# Fitting a nanobody to a DUF1327 protein

The surface this nanobody covers is one face of a helix, together with the start of the target's chain and a short strand. It belongs to a DUF1327 domain-containing protein from Enterobacteriaceae.

Target sequence: MYKVKVTYILPEGDLVRVAVCAVKEDGSQIFQMEIQSPYEKGKSLDAYEQAAIEQYISTVSDIAASAQSAPAEPEVAEASAKK

Starting nanobody: QVQLVESGGGPVEAGGSLRLSCAASGRTSDIRMMAWFRQAPGKEREFLSVLHWRSGYTSIADSVKGRFTMSRDPAKITVYLQMNGLKPEDTAVYYCAAISEYFLALNYRPEEADDWGQGTQVTVSS

Predicted structure:
Amino acid sequence: MYKVKVTYILPEGDLVRVAVCAVKEDGSQIFQMEIQSPYEKGKSLDAYEQAAIEQYISTVSDIAASAQSAPAEPEVAEASAKK
Amino acid sequence: QVQLVESGGGPVEAGGSLRLSCAASGRTSDIRMMAWFRQAPGKEREFLSVLHWRSGYTSIADSVKGRFTMSRDPAKITVYLQMNGLKPEDTAVYYCAAISEYFLALNYRPEEADDWGQGTQVTVSS
């Protein structure tokens, strides 16, 4: 169980970039992703944040569900090879 | 504060279907996520499904995946739980819950919910 927070919002051209992360119990932030939304005149900062947070949660949840239900193709060994 | 009223429960034969409704009123702008839980006699509340209020994205617990689906009607500020292929094991009080903060979880816990309905009884006979 993690809380979710926005770390920054950055308007850039015709996009709004919203960074979202998960927060562990000790307050450390992990798994930051940047969600990009089209700029919409009149849309509040809060609306950008809520949409980005929902997209973050759905994305991470789908990845987790896919990993649990996927037939285990064991490509996993080389991911631990440190550079 | 959000008021929640569940409806649509009742007796049903095994293999049958029911659609539960949950109407929200009050400070509905505080809603971030909506969830369905159930509580069978002598058991703790079990998470069934969550819906993200703005996007309509849903996630369903493995135990009912393929049989239960969650949806919403934003015009009525109402969420639904469609239950198909009902079994006697599905007999429980079904609860709608409103969640006013965003959490990342596979299964949500009752303590994350801020507001609850009074529940609707579903009884599945063999």
């Amino acid at each position: 169980m993690y809380k979710v927070k926005v770390t920054y919002i950055l308007p850039e051209g015709d996009l709004v970039r919203v960074a979202v992360c998960a927060v562990k119990e000790d307050g450390s932030q992990i798994f930051q992703m940047e969600i990009q939304s089209p700029y919409e005149k009149g849309k509040s900062l809060d609306a950008y944040e809520q949409a980005a947070i929902e997209q973050y949660i759905s994305t991470v949840s789908d990845i987790a569900a896919s990993a649990q239900s996927a037939p285990a193709e064991p490509e996993v060994a080389e991911a631990s090879a440190k550079k | 504060q959000v008021q929640l009223v569940e409806s649509g429960g009742g007796p049903v034969e095994a293999g049958g279907s029911l659609r539960l409704s949950c109407a929200a009123s009050g400070r509905t702008s505080d809603i971030r996520m909506m969830a369905w839980f159930r509580q069978a006699p002598g058991k703790e509340r079990e998470f069934l499904s969550v819906l993200h209020w703005r996007s309509g994205y849903t996630s369903i617990a493995d135990s009912v995946k393929g049989r239960f689906t969650m949806s919403r009607d934003p015009a009525k500020i109402t969420v639904y739980l469609q239950m198909n292929g009902l079994k006697p094991e599905d007999t429980a009080v079904y609860y709608c819950a409103a969640i006013s903060e965003y959490f990342l979880a596979l299964n949500y816990r009752p303590e994350e919910a801020d507001d609850w309905g009074q529940g609707t009884q579903v009884t599945v006979s063999s």

Numbering runs sequentially along each chain, without an antibody scheme. At the outset, the binder's CDR1 and CDR2 loops meet the helix, while CDR3 reaches both the helix and the chain's first residues. All structures and outcomes here come from computation, with nothing measured by experiment.

Each mutant is built on the running best, initially the starting nanobody. The swaps are all in the binder and come in groups, so each outcome belongs to the whole group.

## Histidine in place of Tyr57, phenylalanine in place of Tyr102

What is the verdict on this pair? It is predicted to be strongly detrimental. Tyr57 in CDR2 hydrogen-bonds to target Asp62, and Tyr102 in CDR3 to target Glu54. Both hydroxyls go, which may matter, but the mutant has no reliable pose to inspect.

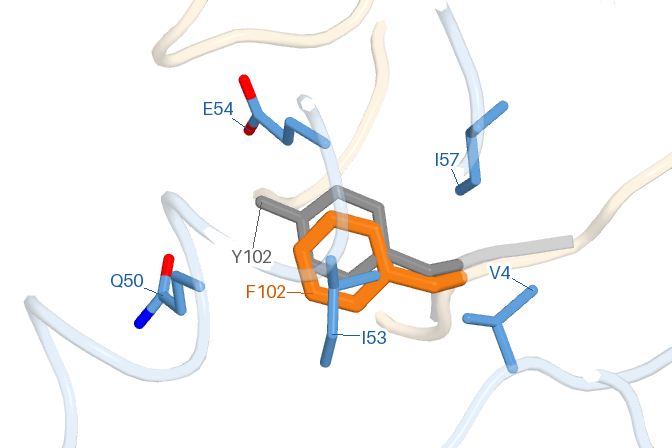
Phenylalanine in place of Tyr102 near target Glu54, with the old side chain gray, the new orange and target residues blue. Here and below, any dashes link polar atoms that lie close in one sampled model; the text counts only contacts that most of the models share.

## Tyrosine in place of His52, phenylalanine in place of Arg54, leucine in place of Phe103

Is this mutant a stronger or weaker binder than the running best? Stronger, by prediction. In CDR2, Phe54 keeps arginine's contacts and adds target Ala51, suggesting that a greasy ring suits this alanine-lined patch. Tyr52 holds target Glu54 and Ile57 but releases Ser58, while Leu103 still rests on target Met1 and Lys3. This becomes the running best.

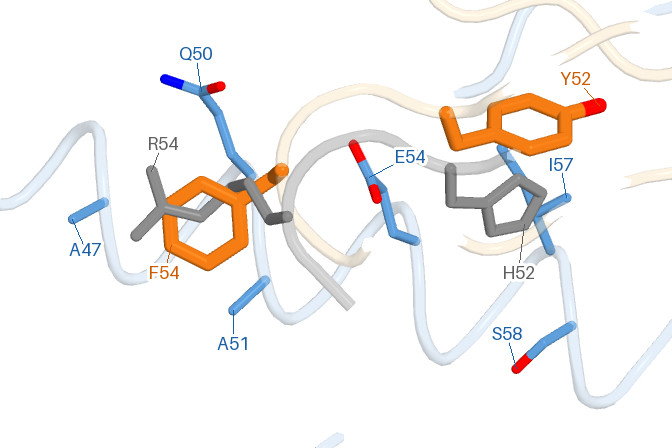
Phenylalanine in place of Arg54 and tyrosine in place of His52, with target Ala51, Glu54 and Ile57.

## Histidine in place of Tyr52, tyrosine in place of Trp53

Is this mutant worse at binding than the running best? Yes, it is computed to be far worse. His52 regains target Ser58, but Tyr53 only grazes target Glu54, losing the backbone hydrogen bond Trp53 makes. Binder Ser55 also stops packing there, so CDR2's grip probably loosens.

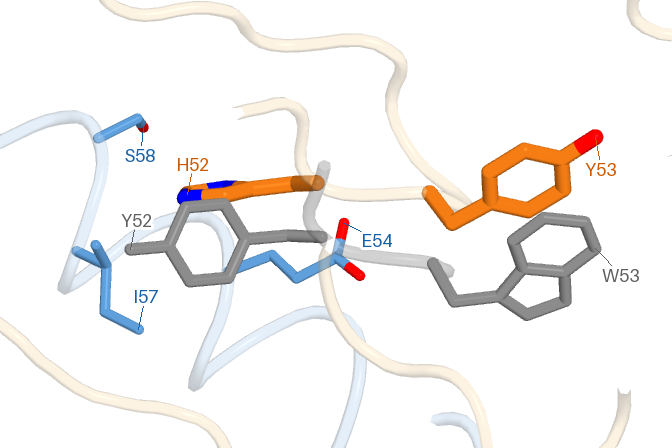
Histidine in place of Tyr52 and tyrosine in place of Trp53, beside target Glu54, Ile57 and Ser58.

## Alanine in place of Gly56, leucine in place of Tyr57

Do these swaps raise predicted binding? They do. Leu57 keeps tyrosine's contact with target Ser58 and adds target Ile57, a natural hydrophobic partner. Ala56, like glycine, hardly meets the target, though it could stiffen the loop. Both swaps join the running best.

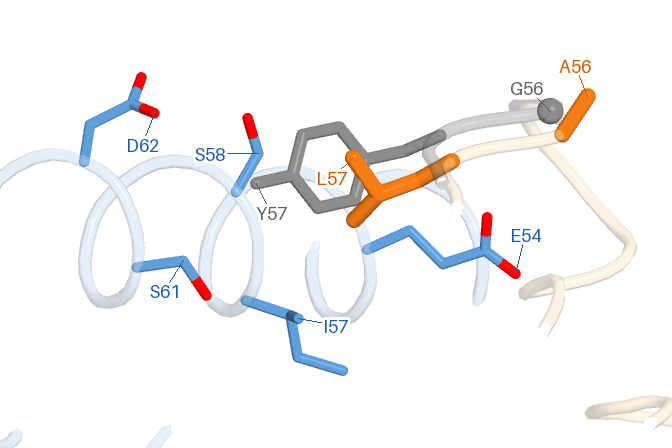
Leucine in place of Tyr57 and alanine in place of Gly56, with target Glu54, Ile57 and Ser58.

## Glycine in place of Arg32, arginine in place of Ser55, threonine in place of Glu101

If I order this mutant, should I expect better or worse binding? Much worse, and no dependable pose emerges. In the running best, Arg32 leans on target Gln50, Ser55 hydrogen-bonds to target Glu54, and Glu101 forms a salt bridge with target Lys3. Replacing all three plausibly costs too much support.

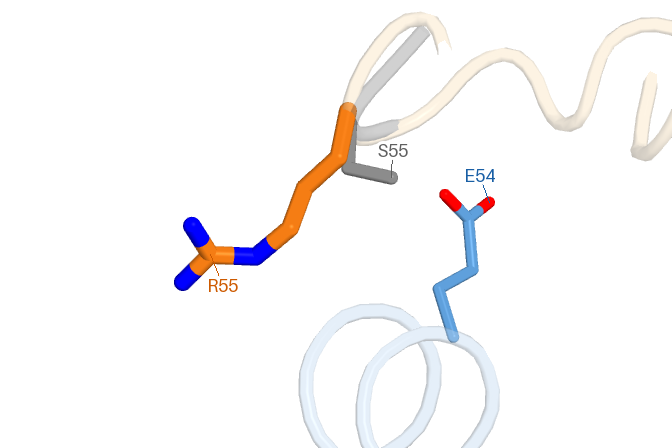
Arginine in place of Ser55 near target Glu54, with the mutant overlaid on the earlier pose.

## Phenylalanine in place of both Leu103 and Leu104, aspartate in place of Glu112

How would this version's affinity compare with the running best? It is modelled as far lower. All three CDR3 positions keep their contacts, and Phe104 adds target Ser61. Yet binder Arg32 and Leu57 lose their packing against the helix, so the bulkier rings may disturb the wider fit.

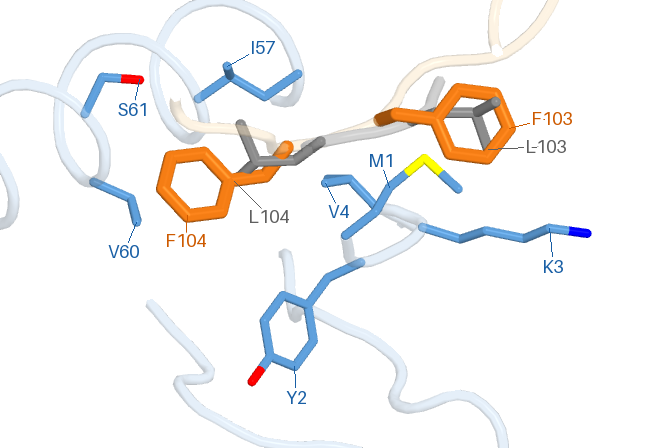
Phenylalanine in place of Leu103 and Leu104, among target Met1, Lys3, Val60 and Ser61.

## Serine in place of Phe54, leucine in place of Tyr102, phenylalanine in place of Leu103

What is the verdict here? Heavily detrimental in the prediction, with no convincing pose. Phe54 and Tyr102 both cover target Gln50 and Glu54, so losing both rings probably strips away central packing. The part played by Phe103 is unclear.

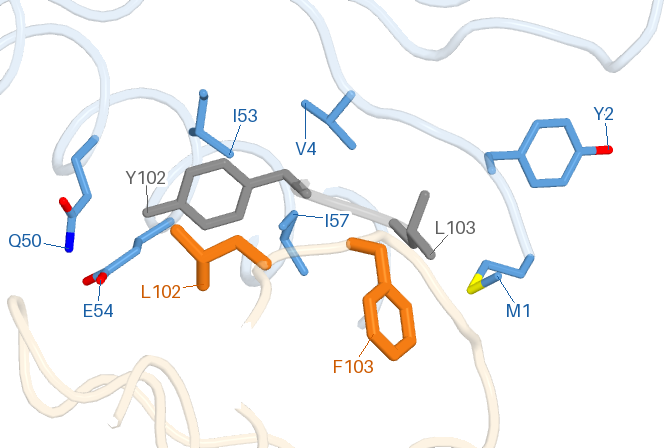
Leucine in place of Tyr102 and phenylalanine in place of Leu103, near target Met1, Gln50 and Glu54.

## Histidine in place of Leu57, isoleucine in place of Ala105

Is this binder stronger or weaker than the running best? It is predicted to be much weaker. The more polar His57 loses target Ile57 and only brushes Ser58. Ile105, although larger than alanine, scarcely reaches target Met1. New packing by binder Leu106 on target Ala64 apparently cannot compensate.

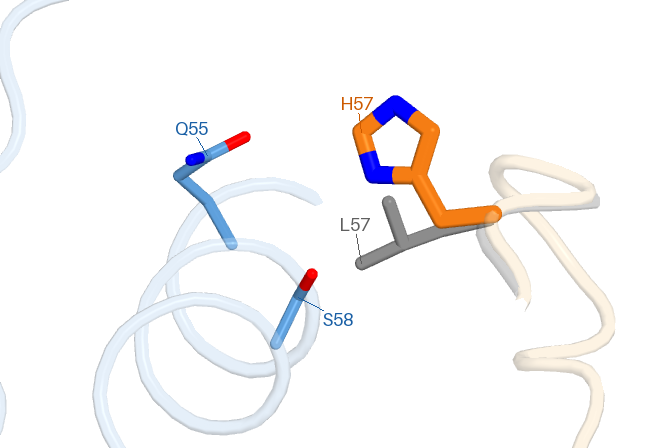
Histidine in place of Leu57 near target Gln55 and Ser58, with the old binder overlaid on the new pose.

## Proline in place of Ser55, valine in place of Tyr102

Does this mutant bind worse than the running best? Yes, far worse by computation, and its placement is uncertain. Proline has neither serine's hydroxyl nor a backbone NH, and valine lacks tyrosine's ring and hydroxyl. Target Glu54 likely loses hydrogen bonds from both loops.

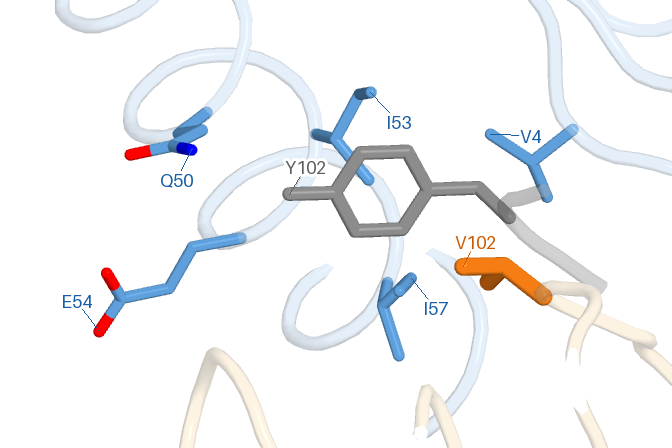
Valine in place of Tyr102, with target Gln50, Ile53 and Glu54.

## Asparagine in place of Leu57, phenylalanine in place of Tyr102, tryptophan in place of Ala105

Do these swaps improve binding? They don't; predicted binding drops steeply, leaving no trustworthy pose. Polar asparagine may suit target Ile57 poorly, phenylalanine cannot offer target Glu54 a hydroxyl, and tryptophan may crowd target Met1.

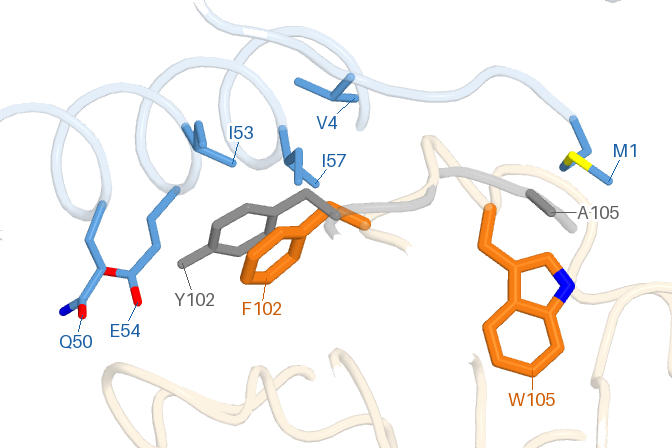
Phenylalanine in place of Tyr102 and tryptophan in place of Ala105, near target Met1 and Glu54.

## Phenylalanine in place of Tyr102, methionine in place of Glu112

Would this mutant be a better or worse one to order? Far worse, going by predicted binding. Phe102 keeps the helix packing and the backbone hydrogen bond to target Val4, but loses the hydrogen bond to target Glu54. Met112 still touches target Met1, though binder Leu103 no longer does. The missing hydroxyl is a likely contributor.

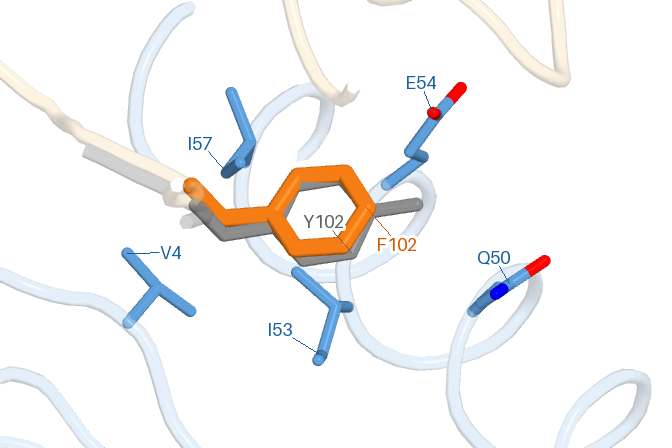
Phenylalanine in place of Tyr102, between target Val4, Ile53 and Glu54.

## Lysine in place of Tyr52, tyrosine in place of Phe54, tyrosine in place of Leu104

Where would this version's affinity stand? Far below the running best in the model, with no settled pose. The original side chains touch target Ile57, Ala51 and Val60, respectively. A charge and two hydroxyls may be unwelcome against those nonpolar partners.

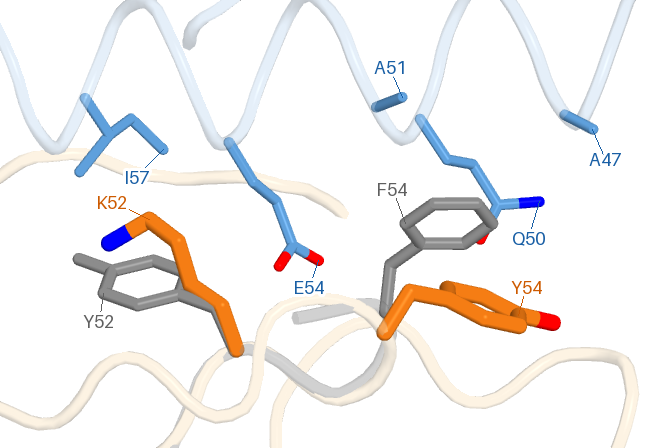
Tyrosine in place of Phe54 and lysine in place of Tyr52 near target Ala51 and Ile57, overlaid on the earlier pose.

## Arginine in place of Tyr52, lysine in place of Arg109

And the verdict on these two? Severely detrimental, as computed. Arg52 packs on target Glu54 and Ile57 as tyrosine does, without forming a salt bridge. Lys109 gives up a faint touch on target Met1 and Glu25. Binder Tyr102 also loses its backbone bond to target Val4, although the local contacts don't explain why.

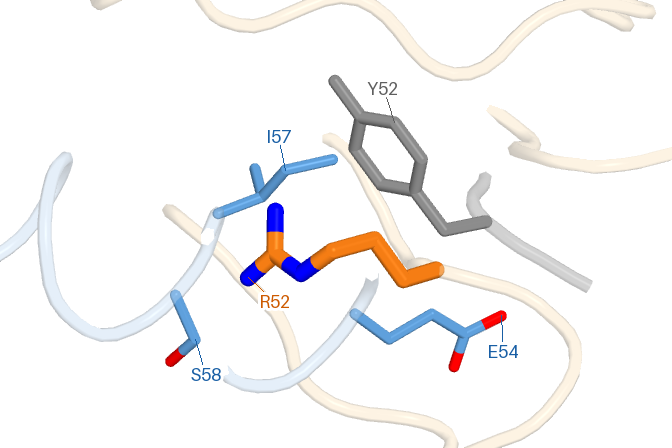
Arginine in place of Tyr52, beside target Glu54, Ile57 and Ser58.

## Proline in place of Leu103, arginine in place of Glu112

Is this mutant stronger or weaker? Predicted binding is much weaker. Pro103 leaves target Met1 and Lys3, Arg112 leaves target Met1, and the pose shifts. Proline's rigid backbone and the reversed charge could each unseat CDR3.

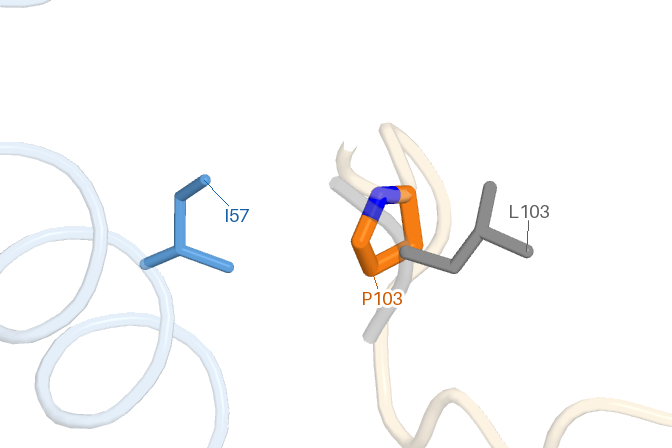
Proline in place of Leu103 near target Ile57, with the old binder overlaid on the new pose.

## Phenylalanine in place of Tyr52, aspartate in place of Phe54

Is this one worse than the running best? Yes, by a wide predicted margin. Phe52 keeps tyrosine's contacts and adds target Ser58. Asp54 retains the backbone hydrogen bond but loses the ring's packing, and its negative charge sits close to target Glu54, where repulsion is likely.

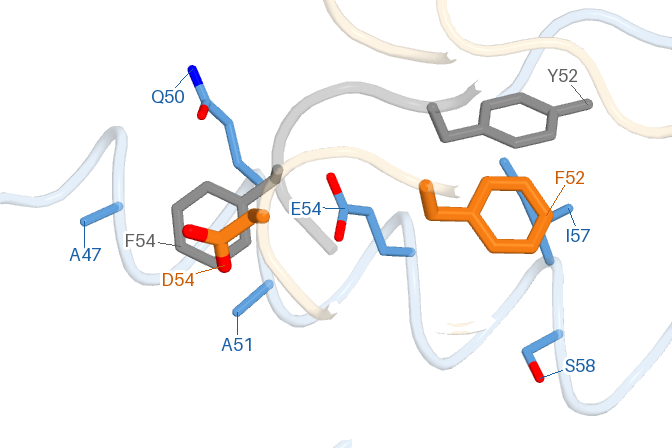
Aspartate in place of Phe54 and phenylalanine in place of Tyr52, with target Ala51, Glu54 and Ile57.

## Tyrosine in place of Ser55, histidine in place of Leu104, tryptophan in place of Glu112

Do these swaps lift binding? They don't; the prediction falls sharply and offers no credible pose. Tyrosine may be too large for serine's spot at target Glu54, and histidine too polar for target Val60. Tryptophan also adds bulk beside target Met1.

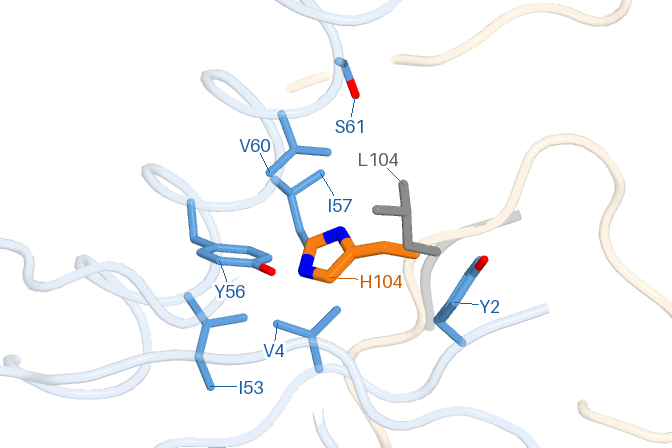
Histidine in place of Leu104 near target Tyr2 and Val60, with the mutant overlaid on the earlier pose.

## What this target wants

The best design overall comes from the fourth mutant and carries Tyr52, Phe54, Ala56, Leu57 and Leu103. It is predicted to bind far better than the start, with moderate confidence in its interface.

Final sequence: QVQLVESGGGPVEAGGSLRLSCAASGRTSDIRMMAWFRQAPGKEREFLSVLYWFSALTSIADSVKGRFTMSRDPAKITVYLQMNGLKPEDTAVYYCAAISEYLLALNYRPEEADDWGQGTQVTVSS

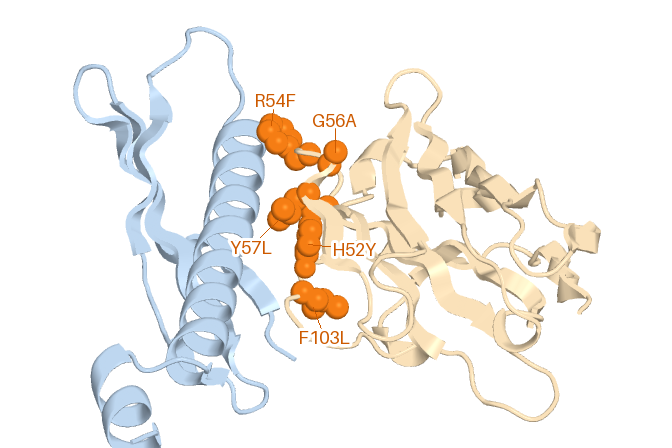
The final complex, with the target pale blue, the binder pale orange and side chains that differ from the start as orange spheres.

The predictions favor hydrogen-bond donors around target Glu54, supplied by the binder's small Ser55, its aromatic Tyr102 and the CDR2 backbone. Around these, they favor hydrophobic packing: binder Phe54 over target Ala47 and Ala51, and binder Tyr52 and Leu57 against target Ile57.

In CDR3, the favored design makes backbone hydrogen bonds from Tyr102 and Leu104 to target Val4 and Tyr2. Its Glu101 pairs with target Lys3, its Leu104 covers target Val60, and its Leu103, small Ala105 and Glu112 gather around target Met1.

Although no swap is tested alone, the predictions argue against losing the hydroxyl at binder position 102, placing an acid at 54 or a positive charge at 52, making 57 more polar, enlarging 55, 104 or 105, or putting proline at 55 or 103.